Scientist: How does a binder grip the edge of a β-sheet, where backbone groups need hydrogen-bond partners and oily side chains lie close to charged loops? Our target is a SpaA-like prealbumin fold domain-containing protein from Bacillus.

The target sequence is: MINDLKTGAVQLTKLGEKDDVLEGAEFKLVDANGKEIKTGLVTDQNGKIIVNDLKPGTYQFVETKAPFGHELDETPVTFAIPFNPEKLVSV

The starting minibinder, 90 residues long, is: NEEEEDEEDVETTTYIYDLSVDIEPDDPNNPDRYKVTIRIRTRTTRKNKNGIEITSESPWMEITIYLTSDQVEAYKPFLQALRAKAKAAQ

Structure prediction before any mutation:
């Protein structure tokens, strides 16, 4: 059995009404079955969250805590990590 | 059921209101590296017990993924499904 699966990474950016970045928003990341992969993800001063080492599959970000002065938006944001087949190397 | 009489929202519907996808080369020194950017806005309609509807729109949320050309090809069916879901909700 081969354990040589490639993993991917994703970046989320949260923007406000004026296209400004929003620091301090908290998210969870769930897989296609609703299993929580990560919790307590908080947007940084650039409004960004980065998650590495994701296996192929479908995932959703869900906001769990709004930044100060903003309303919570629980709308899931769906993305996928595609399979990355191994390259064959000619010898 | 009787405890529902004080609820303000009796129905909530959320759908993709706006969707933008960009695929572009990311690194001139690595032509097999692509930046895929997905921007999503949603619209939520809430209806209270008096039948009054209030609609709100999310800010943009942006998903960025860095893919090889083979991964971009594998990603296209997902993007097509996402675009179809956005159109069906309109």
């Amino acid at each position: 059995m081969i354990n040589d699966l490639k993993t991917g990474a994703v970046q989320l950016t949260k923007l406000g009404e004026k296209d400004d970045v929003l620091e301090g928003a908290e998210f969870k990341l769930v897989d296609a079955n609703g299993k929580e992969i990560k919790t307590g993800l908080v947007t940084d001063q650039n409004g960004k969250i980065i998650v590495n080492d994701l296996k192929p599959g479908t995932y959703q970000f869900v906001e769990t805590k709004a930044p100060f002065g903003h309303e919570l938006d629980e709308t899931p944001v769906t993305f996928a990590i595609p399979f990355n087949p191994e390259k064959l190397v000619s010898v | 059921n009787e405890e529902e009489e004080d609820e303000e929202d009796v129905e909530t519907t959320t759908y993709i209101y706006d969707l933008s996808v960009d695929i572009e080369p990311d690194d001139p020194n690595n032509p097999d590296r692509y930046k895929v950017t997905i921007r999503i806005r949603t619209r939520t309609t809430r209806k209270n017990k008096n039948g009054i509807e209030i609609t709100s729109e999310s800010p943009w949320m942006e998903i960025t993924i860095y893919l090889t050309s083979d991964q971009v090809e594998a990603y296209k069916p997902f993007l097509q499904a996402l675009r179809a879901k956005a159109k069906a909700a309109q």

Colleague: The structures and binding effects here are all predicted, not measured. The binder's fifth strand pairs with the target through backbone hydrogen bonds, Trp60 to target Leu15, Glu62 to Thr13, and Thr64 to Gln11. Between these, binder Met61, Ile63 and Ile65 face hydrophobic side chains, while helix residues Tyr75 and Phe78 rest near target Ala80. Swaps always alter the binder, and each candidate is compared with the reference, the best design so far.

Scientist: What is the net effect on binding of p.Met61Pro/p.Glu62Asp/p.Ile65Val?

Colleague: A large predicted loss, with no reliable binding pose. Met61 normally touches target Leu12, Phe27 and Val77. Proline and aspartate both suit strands poorly and may disrupt the pairing, while valine offers less bulk to target Val10 and Phe79.

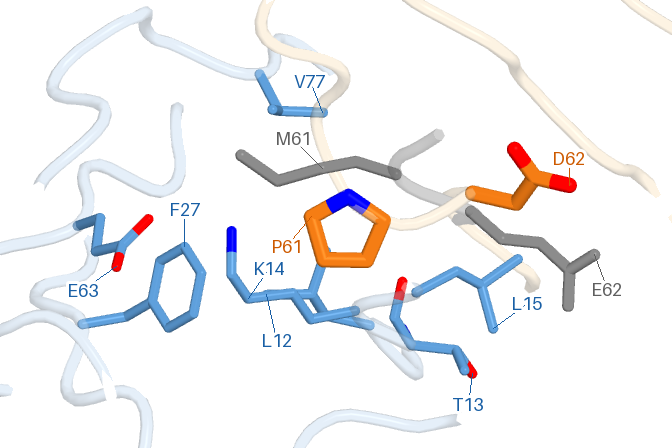
The p.Met61Pro/p.Glu62Asp swaps, overlaid on the reference pose near target Leu12, Thr13 and Phe27, with old side chains gray, new ones orange and target residues blue. Dashes in these pictures mark polar contacts in a single prediction; only those that persist from model to model count as bonds in the text.

Scientist: Which direction does binding move with p.Asp32Tyr/p.Trp60Leu/p.Ile63Leu/p.Phe78Met?

Colleague: Sharply downward in the prediction, and no dependable complex emerges. Two aromatic rings go: Trp60 against target Leu15, and Phe78 against target Thr78, Phe79 and Ala80. That might matter, but the core residue Ile63 changes too, so blame is unresolved.

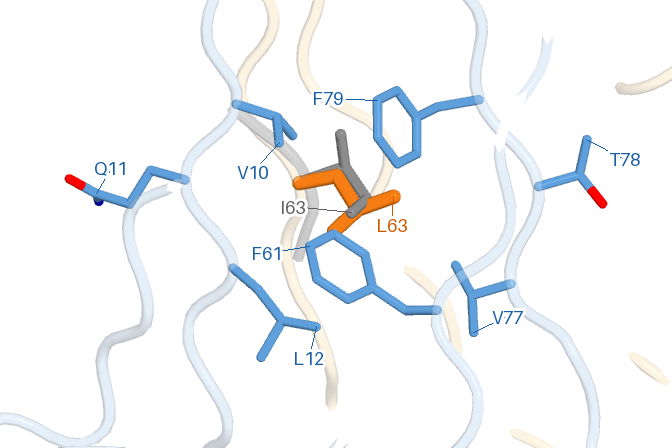
The p.Ile63Leu swap among target Val10, Leu12, Phe61 and Phe79.

Scientist: True or false: p.Ile40Leu/p.Ser58Thr/p.Ile63Thr/p.Thr68Ser would outperform the reference.

Colleague: False, it is predicted to underperform badly, with its placement uncertain. Ile63 sits among target Val10, Leu12, Phe61, Val77 and Phe79, where threonine's hydroxyl would probably be costly to bury. The other three positions have little or no target contact.

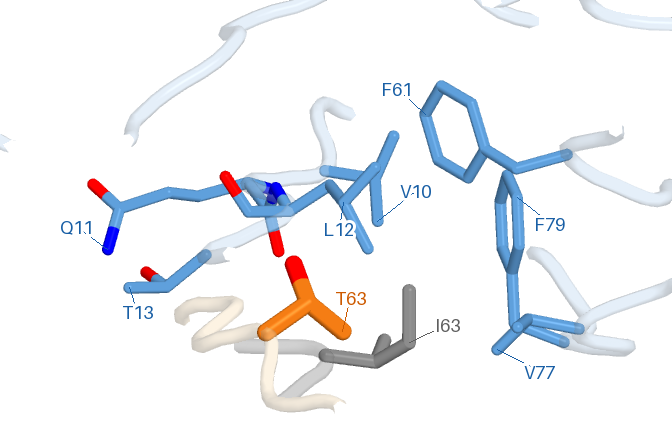
The p.Ile63Thr swap, overlaid on the reference pose near target Val10, Leu12 and Phe79.

Scientist: Where does p.Pro59Asp/p.Ile63Leu/p.Tyr66Phe stand?

Colleague: About level with the reference in predicted binding. Loop residue Pro59 lies against target Leu15 and Gly16, whereas aspartate reaches Lys14 and hydrogen-bonds to His70. Binder Arg41 gains a salt bridge with target Glu17, and Phe66 grazes Ala9. Leu63 loses target Val10, so gains and losses may cancel.

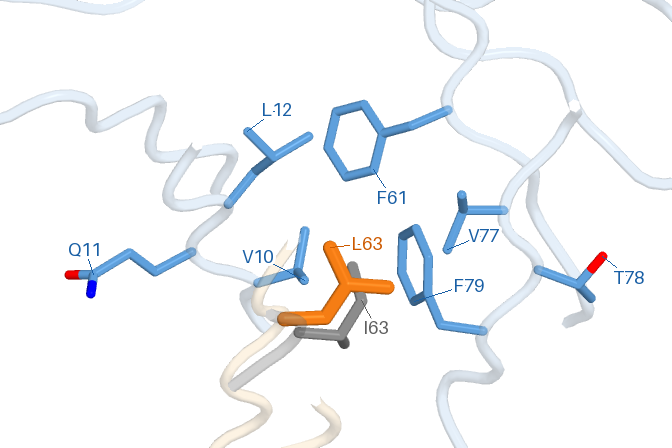
The p.Ile63Leu swap beside target Val10, Leu12, Val77 and Phe79.

Scientist: Gain, loss or no change from p.Pro59Asp/p.Trp60Pro/p.Met61Gln/p.Glu62Leu?

Colleague: Essentially no predicted change. Pro60 and Leu62 preserve the backbone bonds to target Leu15 and Thr13. Gln61 gives up target Leu12 and Phe27 but touches Lys14. Asp59 forms a salt bridge with that lysine, perhaps compensating.

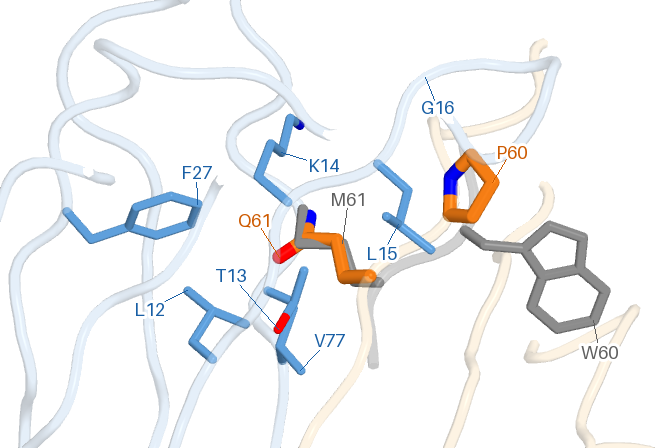
The p.Met61Gln/p.Trp60Pro swaps near target Lys14, Leu15 and Val77.

Scientist: Describe the change in predicted affinity from p.Asn29Asp/p.Ser69Ala/p.Lys85Ala.

Colleague: Predicted affinity falls. These loop and helix positions have no persistent target contact before or after, and binder Thr64 even gains packing against target Gln11. The contacts don't explain the drop.

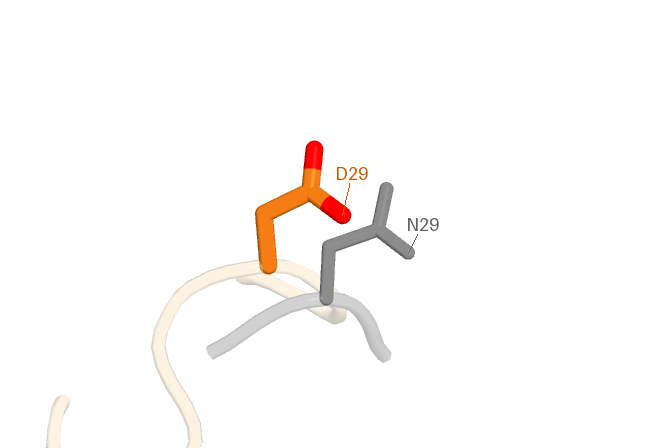
The p.Asn29Asp swap, with no target residue near enough to draw.

Scientist: What is the net effect of p.Met61Phe/p.Ile65Val/p.Tyr75Glu?

Colleague: A large computed loss, without a trustworthy pose. A rigid ring may crowd the space that flexible Met61 fills, and valine shortens position 65. Glutamate replaces Tyr75, which hydrogen-bonds to the backbone of target Ala80 and leans on Pro82. Any of these could contribute.

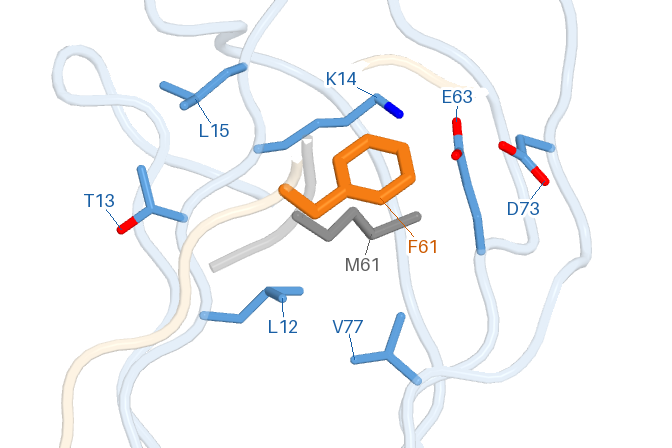
The p.Met61Phe swap, overlaid on the reference pose near target Leu12, Lys14 and Val77.

Scientist: Which way does binding move with p.Ile63Leu/p.Ala74Leu/p.Phe78Tyr?

Colleague: Downward, as modelled. Leu74 reaches target Pro85, but Tyr78 keeps only Ala80, losing Thr78 and Phe79, perhaps because its hydroxyl fits poorly. Leu63 again misses target Val10, and binder Trp60 stops packing against Leu15.

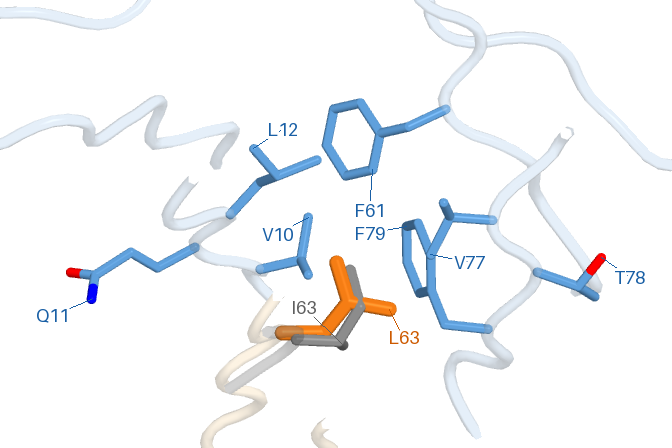
The p.Ile63Leu swap near target Val10, Phe61 and Phe79.

Scientist: True or false: p.Pro59Asp/p.Met61Leu/p.Ile65Leu would outperform the reference.

Colleague: True, it is predicted to, and it becomes the reference. Asp59 now makes both the salt bridge to target Lys14 and the hydrogen bond to His70, and binder Arg41 pairs with Glu17. Leu61 keeps methionine's hydrophobic partners and adds target Lys14. Leu65 retains only target Val10, and Ile63 loses Val10 and Leu12. Since Asp59 also appears in two ties, the combination seems to matter.

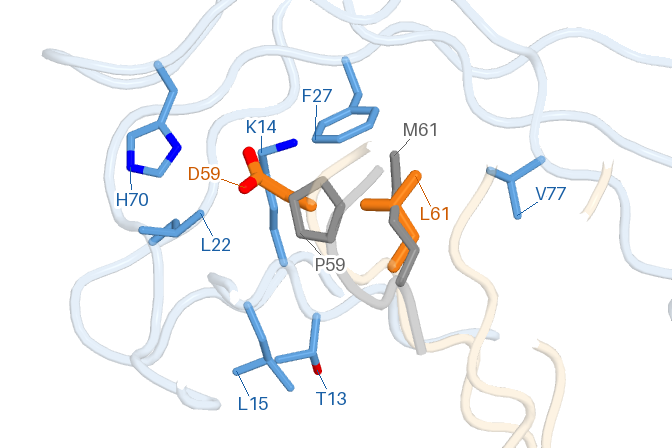
The p.Met61Leu/p.Pro59Asp swaps near target Lys14, Phe27 and His70.

Scientist: Where does p.Leu61Met/p.Tyr75Leu/p.Phe78Thr stand against this reference?

Colleague: Far behind in predicted binding, with no credible docking arrangement. Methionine serves at 61 in the starting design, so suspicion falls on the helix. Leucine cannot make Tyr75's side-chain hydrogen bond to target Ala80, and threonine covers much less surface than Phe78.

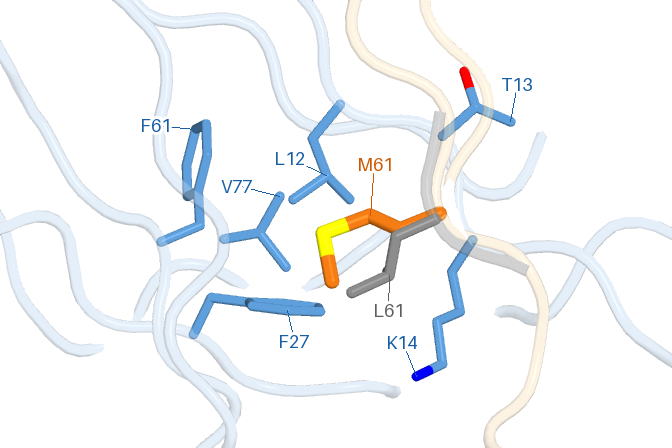
The p.Leu61Met swap near target Leu12, Phe27 and Val77.

Scientist: Gain, loss or no change from p.Ile40Gln/p.Trp60Tyr/p.Ile63Leu/p.Tyr66Phe?

Colleague: A predicted gain, and all four swaps join the reference. Leu63 recovers target Val10 and Leu12 while releasing Val77, so its fit apparently depends on its neighbors. Tyr60 keeps tryptophan's hold on target Leu15, and binder Thr42 and Ser58 now engage Asp73. Gln40 only brushes target Val77, and Phe66 has no lasting contact. No single swap can be credited.

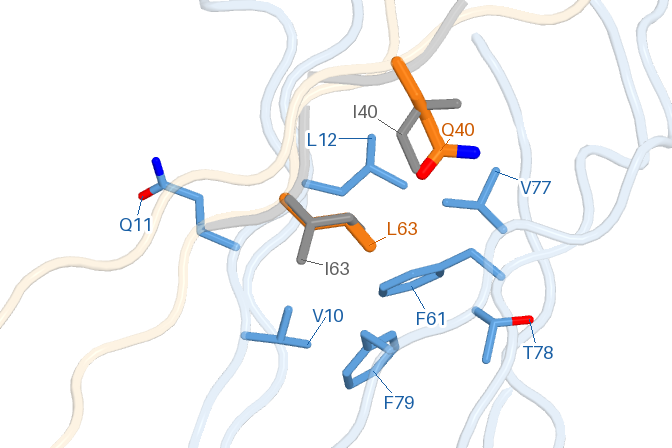
The p.Ile63Leu/p.Ile40Gln swaps near target Val10, Leu12 and Val77.

Scientist: How does predicted affinity change with p.Glu57Tyr/p.Asp59Asn/p.Tyr60Ala/p.Gln71Met?

Colleague: Predicted affinity falls steeply. Neutral Asn59 keeps the hydrogen bond to target His70 but loses the Lys14 salt bridge. Ala60 keeps its backbone bond but no longer covers target Leu15. Those losses plausibly outweigh new contacts from Tyr57 to target Glu17 and from Met71 to Asn84.

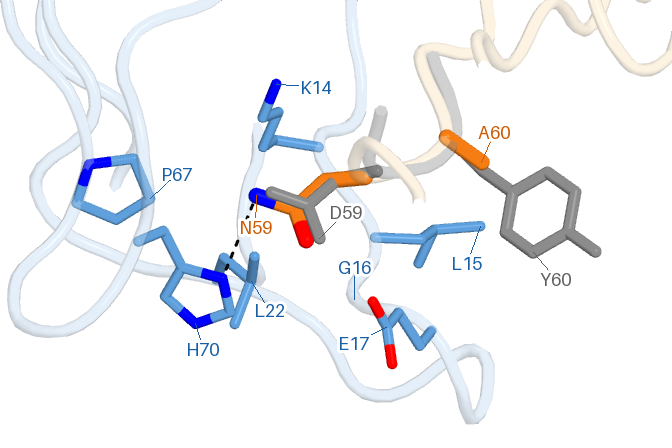
The p.Asp59Asn/p.Tyr60Ala swaps near target Lys14, Leu15 and His70.

Scientist: What is the net effect of p.Ser58Asn/p.Asp59Gly/p.Leu61Ala/p.Tyr75Asn?

Colleague: No clear net effect is predicted. Asn58 loses serine's hydrogen bond to target Asp73, Gly59 loses the salt bridge, and Ala61 touches only Leu12. Yet Asn75 preserves the bond to target Ala80. New contacts may compensate: binder Ile16 meets target Thr75, Ile38 meets Phe79, and Gln40 hydrogen-bonds to the Pro76 backbone. The salt bridge thus looks dispensable in some settings.

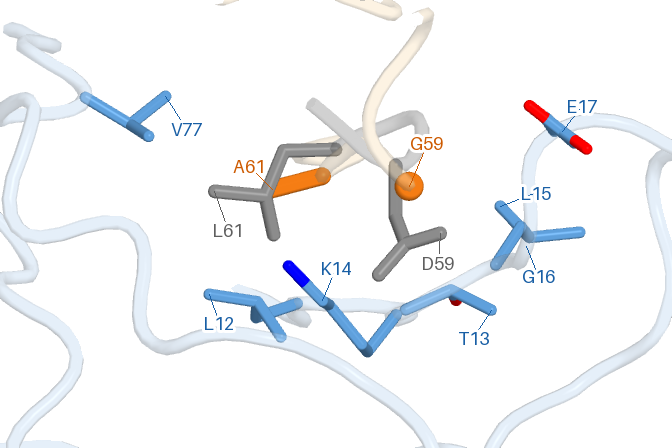
The p.Asp59Gly/p.Leu61Ala swaps near target Leu12, Lys14 and Gly16.

Scientist: Which direction does binding take with p.Thr64Ile/p.Thr68Asp/p.Lys76Met?

Colleague: Downward, by prediction. Ile64 keeps the backbone bond to target Gln11 and adds packing there, Asp68 gains a salt bridge with target Lys6, and position 76 stays clear of the interface. Those contacts leave the decline unexplained.

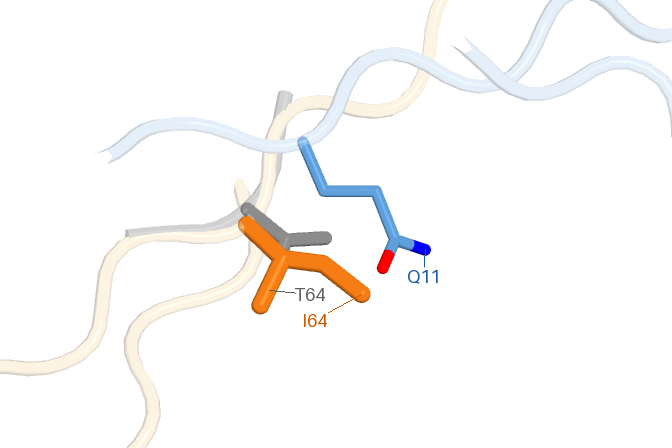
The p.Thr64Ile swap beside target Gln11.

Scientist: True or false: p.Thr42Ile/p.Asp59Glu/p.Tyr60Lys/p.Asp70Lys would outperform the reference.

Colleague: False, it is expected to underperform, although Lys60 and Lys70 form salt bridges with target Asp19 and Glu86. Ile42 cannot make threonine's hydrogen bond to target Asp73. The longer Glu59 keeps target Lys14 and His70 but loses Leu22 and approaches Glu63, where like charges may repel.

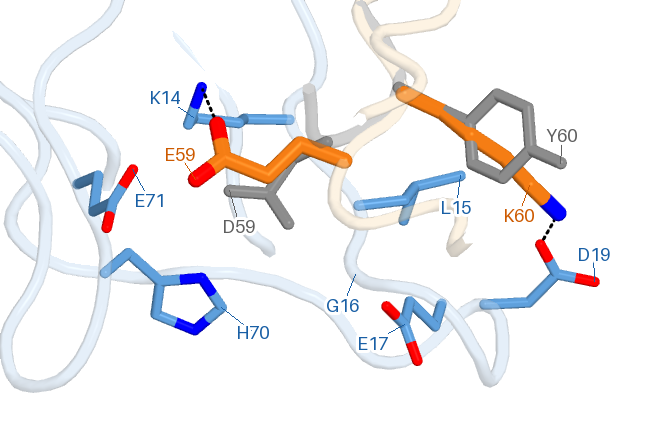
The p.Asp59Glu/p.Tyr60Lys swaps near target Lys14, Asp19 and His70.

Scientist: Where does p.Glu57Tyr/p.Thr64Ser/p.Leu65Ile stand?

Colleague: Roughly level in predicted binding, so the reference stays. Ser64 maintains the backbone bond to target Gln11, and Tyr57 finds no stable partner. Ile65 regains target Phe79 while Leu63 loses Val10, which looks like an even trade.

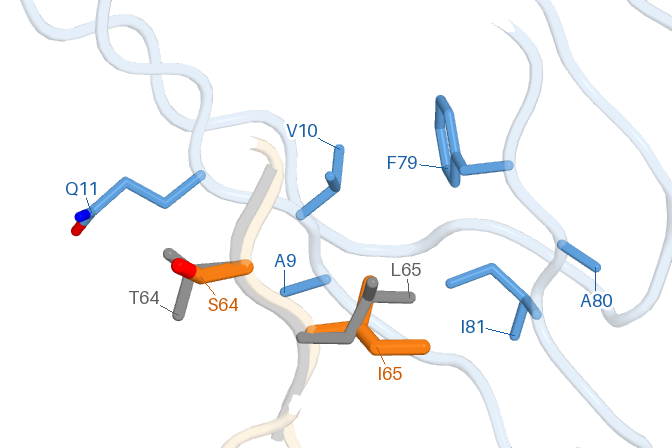
The p.Leu65Ile/p.Thr64Ser swaps near target Val10, Gln11 and Phe79.

Scientist: Gain, loss or no change from p.Tyr60Phe/p.Leu65Asn/p.Ala74Val/p.Tyr75Asp?

Colleague: A large predicted loss, and the pose becomes unreliable. Phe60 and Val74 look like modest changes. Likelier causes are polar Asn65 facing target Val10, and Asp75, whose carboxylate cannot donate a hydrogen bond to target Ala80 as tyrosine or asparagine can.

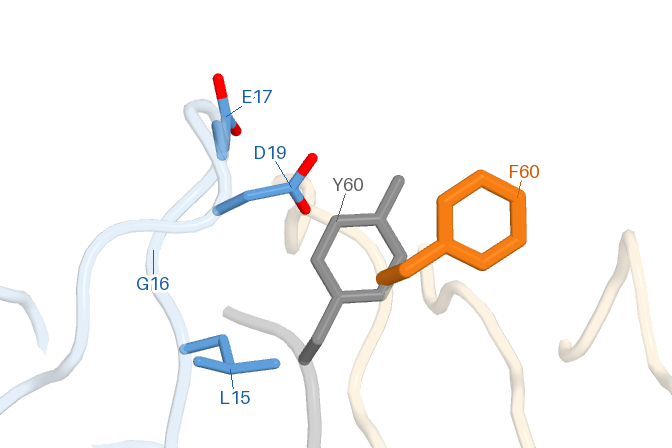
The p.Tyr60Phe swap, overlaid on the reference pose near target Leu15 and Gly16.

Scientist: Describe the change in predicted affinity from p.Glu57Asp/p.Asp59Thr/p.Leu63Gln.

Colleague: Predicted affinity falls sharply, and the binder shifts. Gln63 keeps only target Phe79, losing Val10, Leu12 and Phe61, which again suggests this pocket disfavors polar groups. Thr59 hydrogen-bonds to target Lys14 but loses the salt bridge and His70. Position 57 remains unengaged.

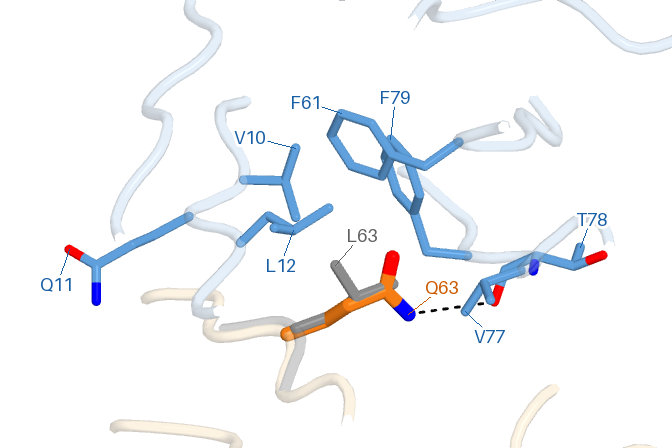
The p.Leu63Gln swap among target Val10, Leu12, Phe61 and Phe79.

Scientist: Which design is best overall?

Colleague: The one carrying p.Ile40Gln/p.Pro59Asp/p.Trp60Tyr/p.Met61Leu/p.Ile63Leu/p.Ile65Leu/p.Tyr66Phe. It is predicted to bind far better than the start, with a confidently modelled interface.

Its sequence is: NEEEEDEEDVETTTYIYDLSVDIEPDDPNNPDRYKVTIRQRTRTTRKNKNGIEITSESDYLELTLFLTSDQVEAYKPFLQALRAKAKAAQ

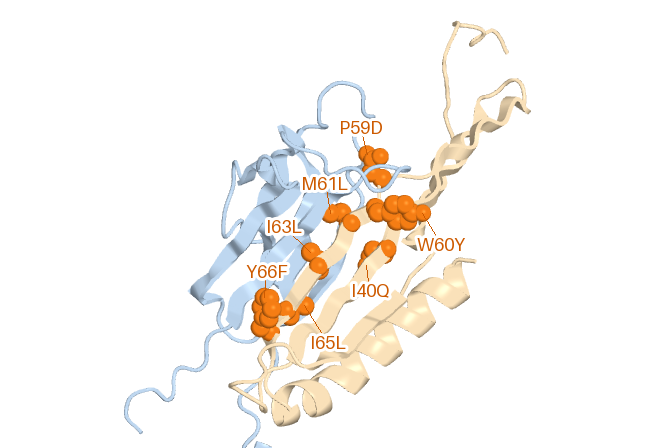
The whole final complex, with the target pale blue, the binder pale orange and side chains that differ from the start as orange spheres.

Scientist: So what does this target want from a binder?

Colleague: The predictions favor a strand whose positions 60, 62 and 64 pair with the backbone of target Leu15, Thr13 and Gln11. Between them, they favor leucine at 61 and leucine or isoleucine at 63 and 65, covering the hydrophobic patch around target Val10, Leu12 and Phe79. Position 61 can tolerate alanine or glutamine, whereas 63 seems to need a nonpolar side chain.

Around that core, the best predicted design has aspartate at 59 for target Lys14 and His70, tyrosine at 60 over Leu15, and hydroxyls at 42 and 58 for Asp73. On the helix, the predictions favor a hydrogen-bond donor at 75 for target Ala80, and phenylalanine at 78.

They argue against proline or phenylalanine at 61, polar residues at 63 or 65, and acids at 75, and extra peripheral salt bridges bring no assured benefit. Because the swaps come in groups, each preference remains an inference.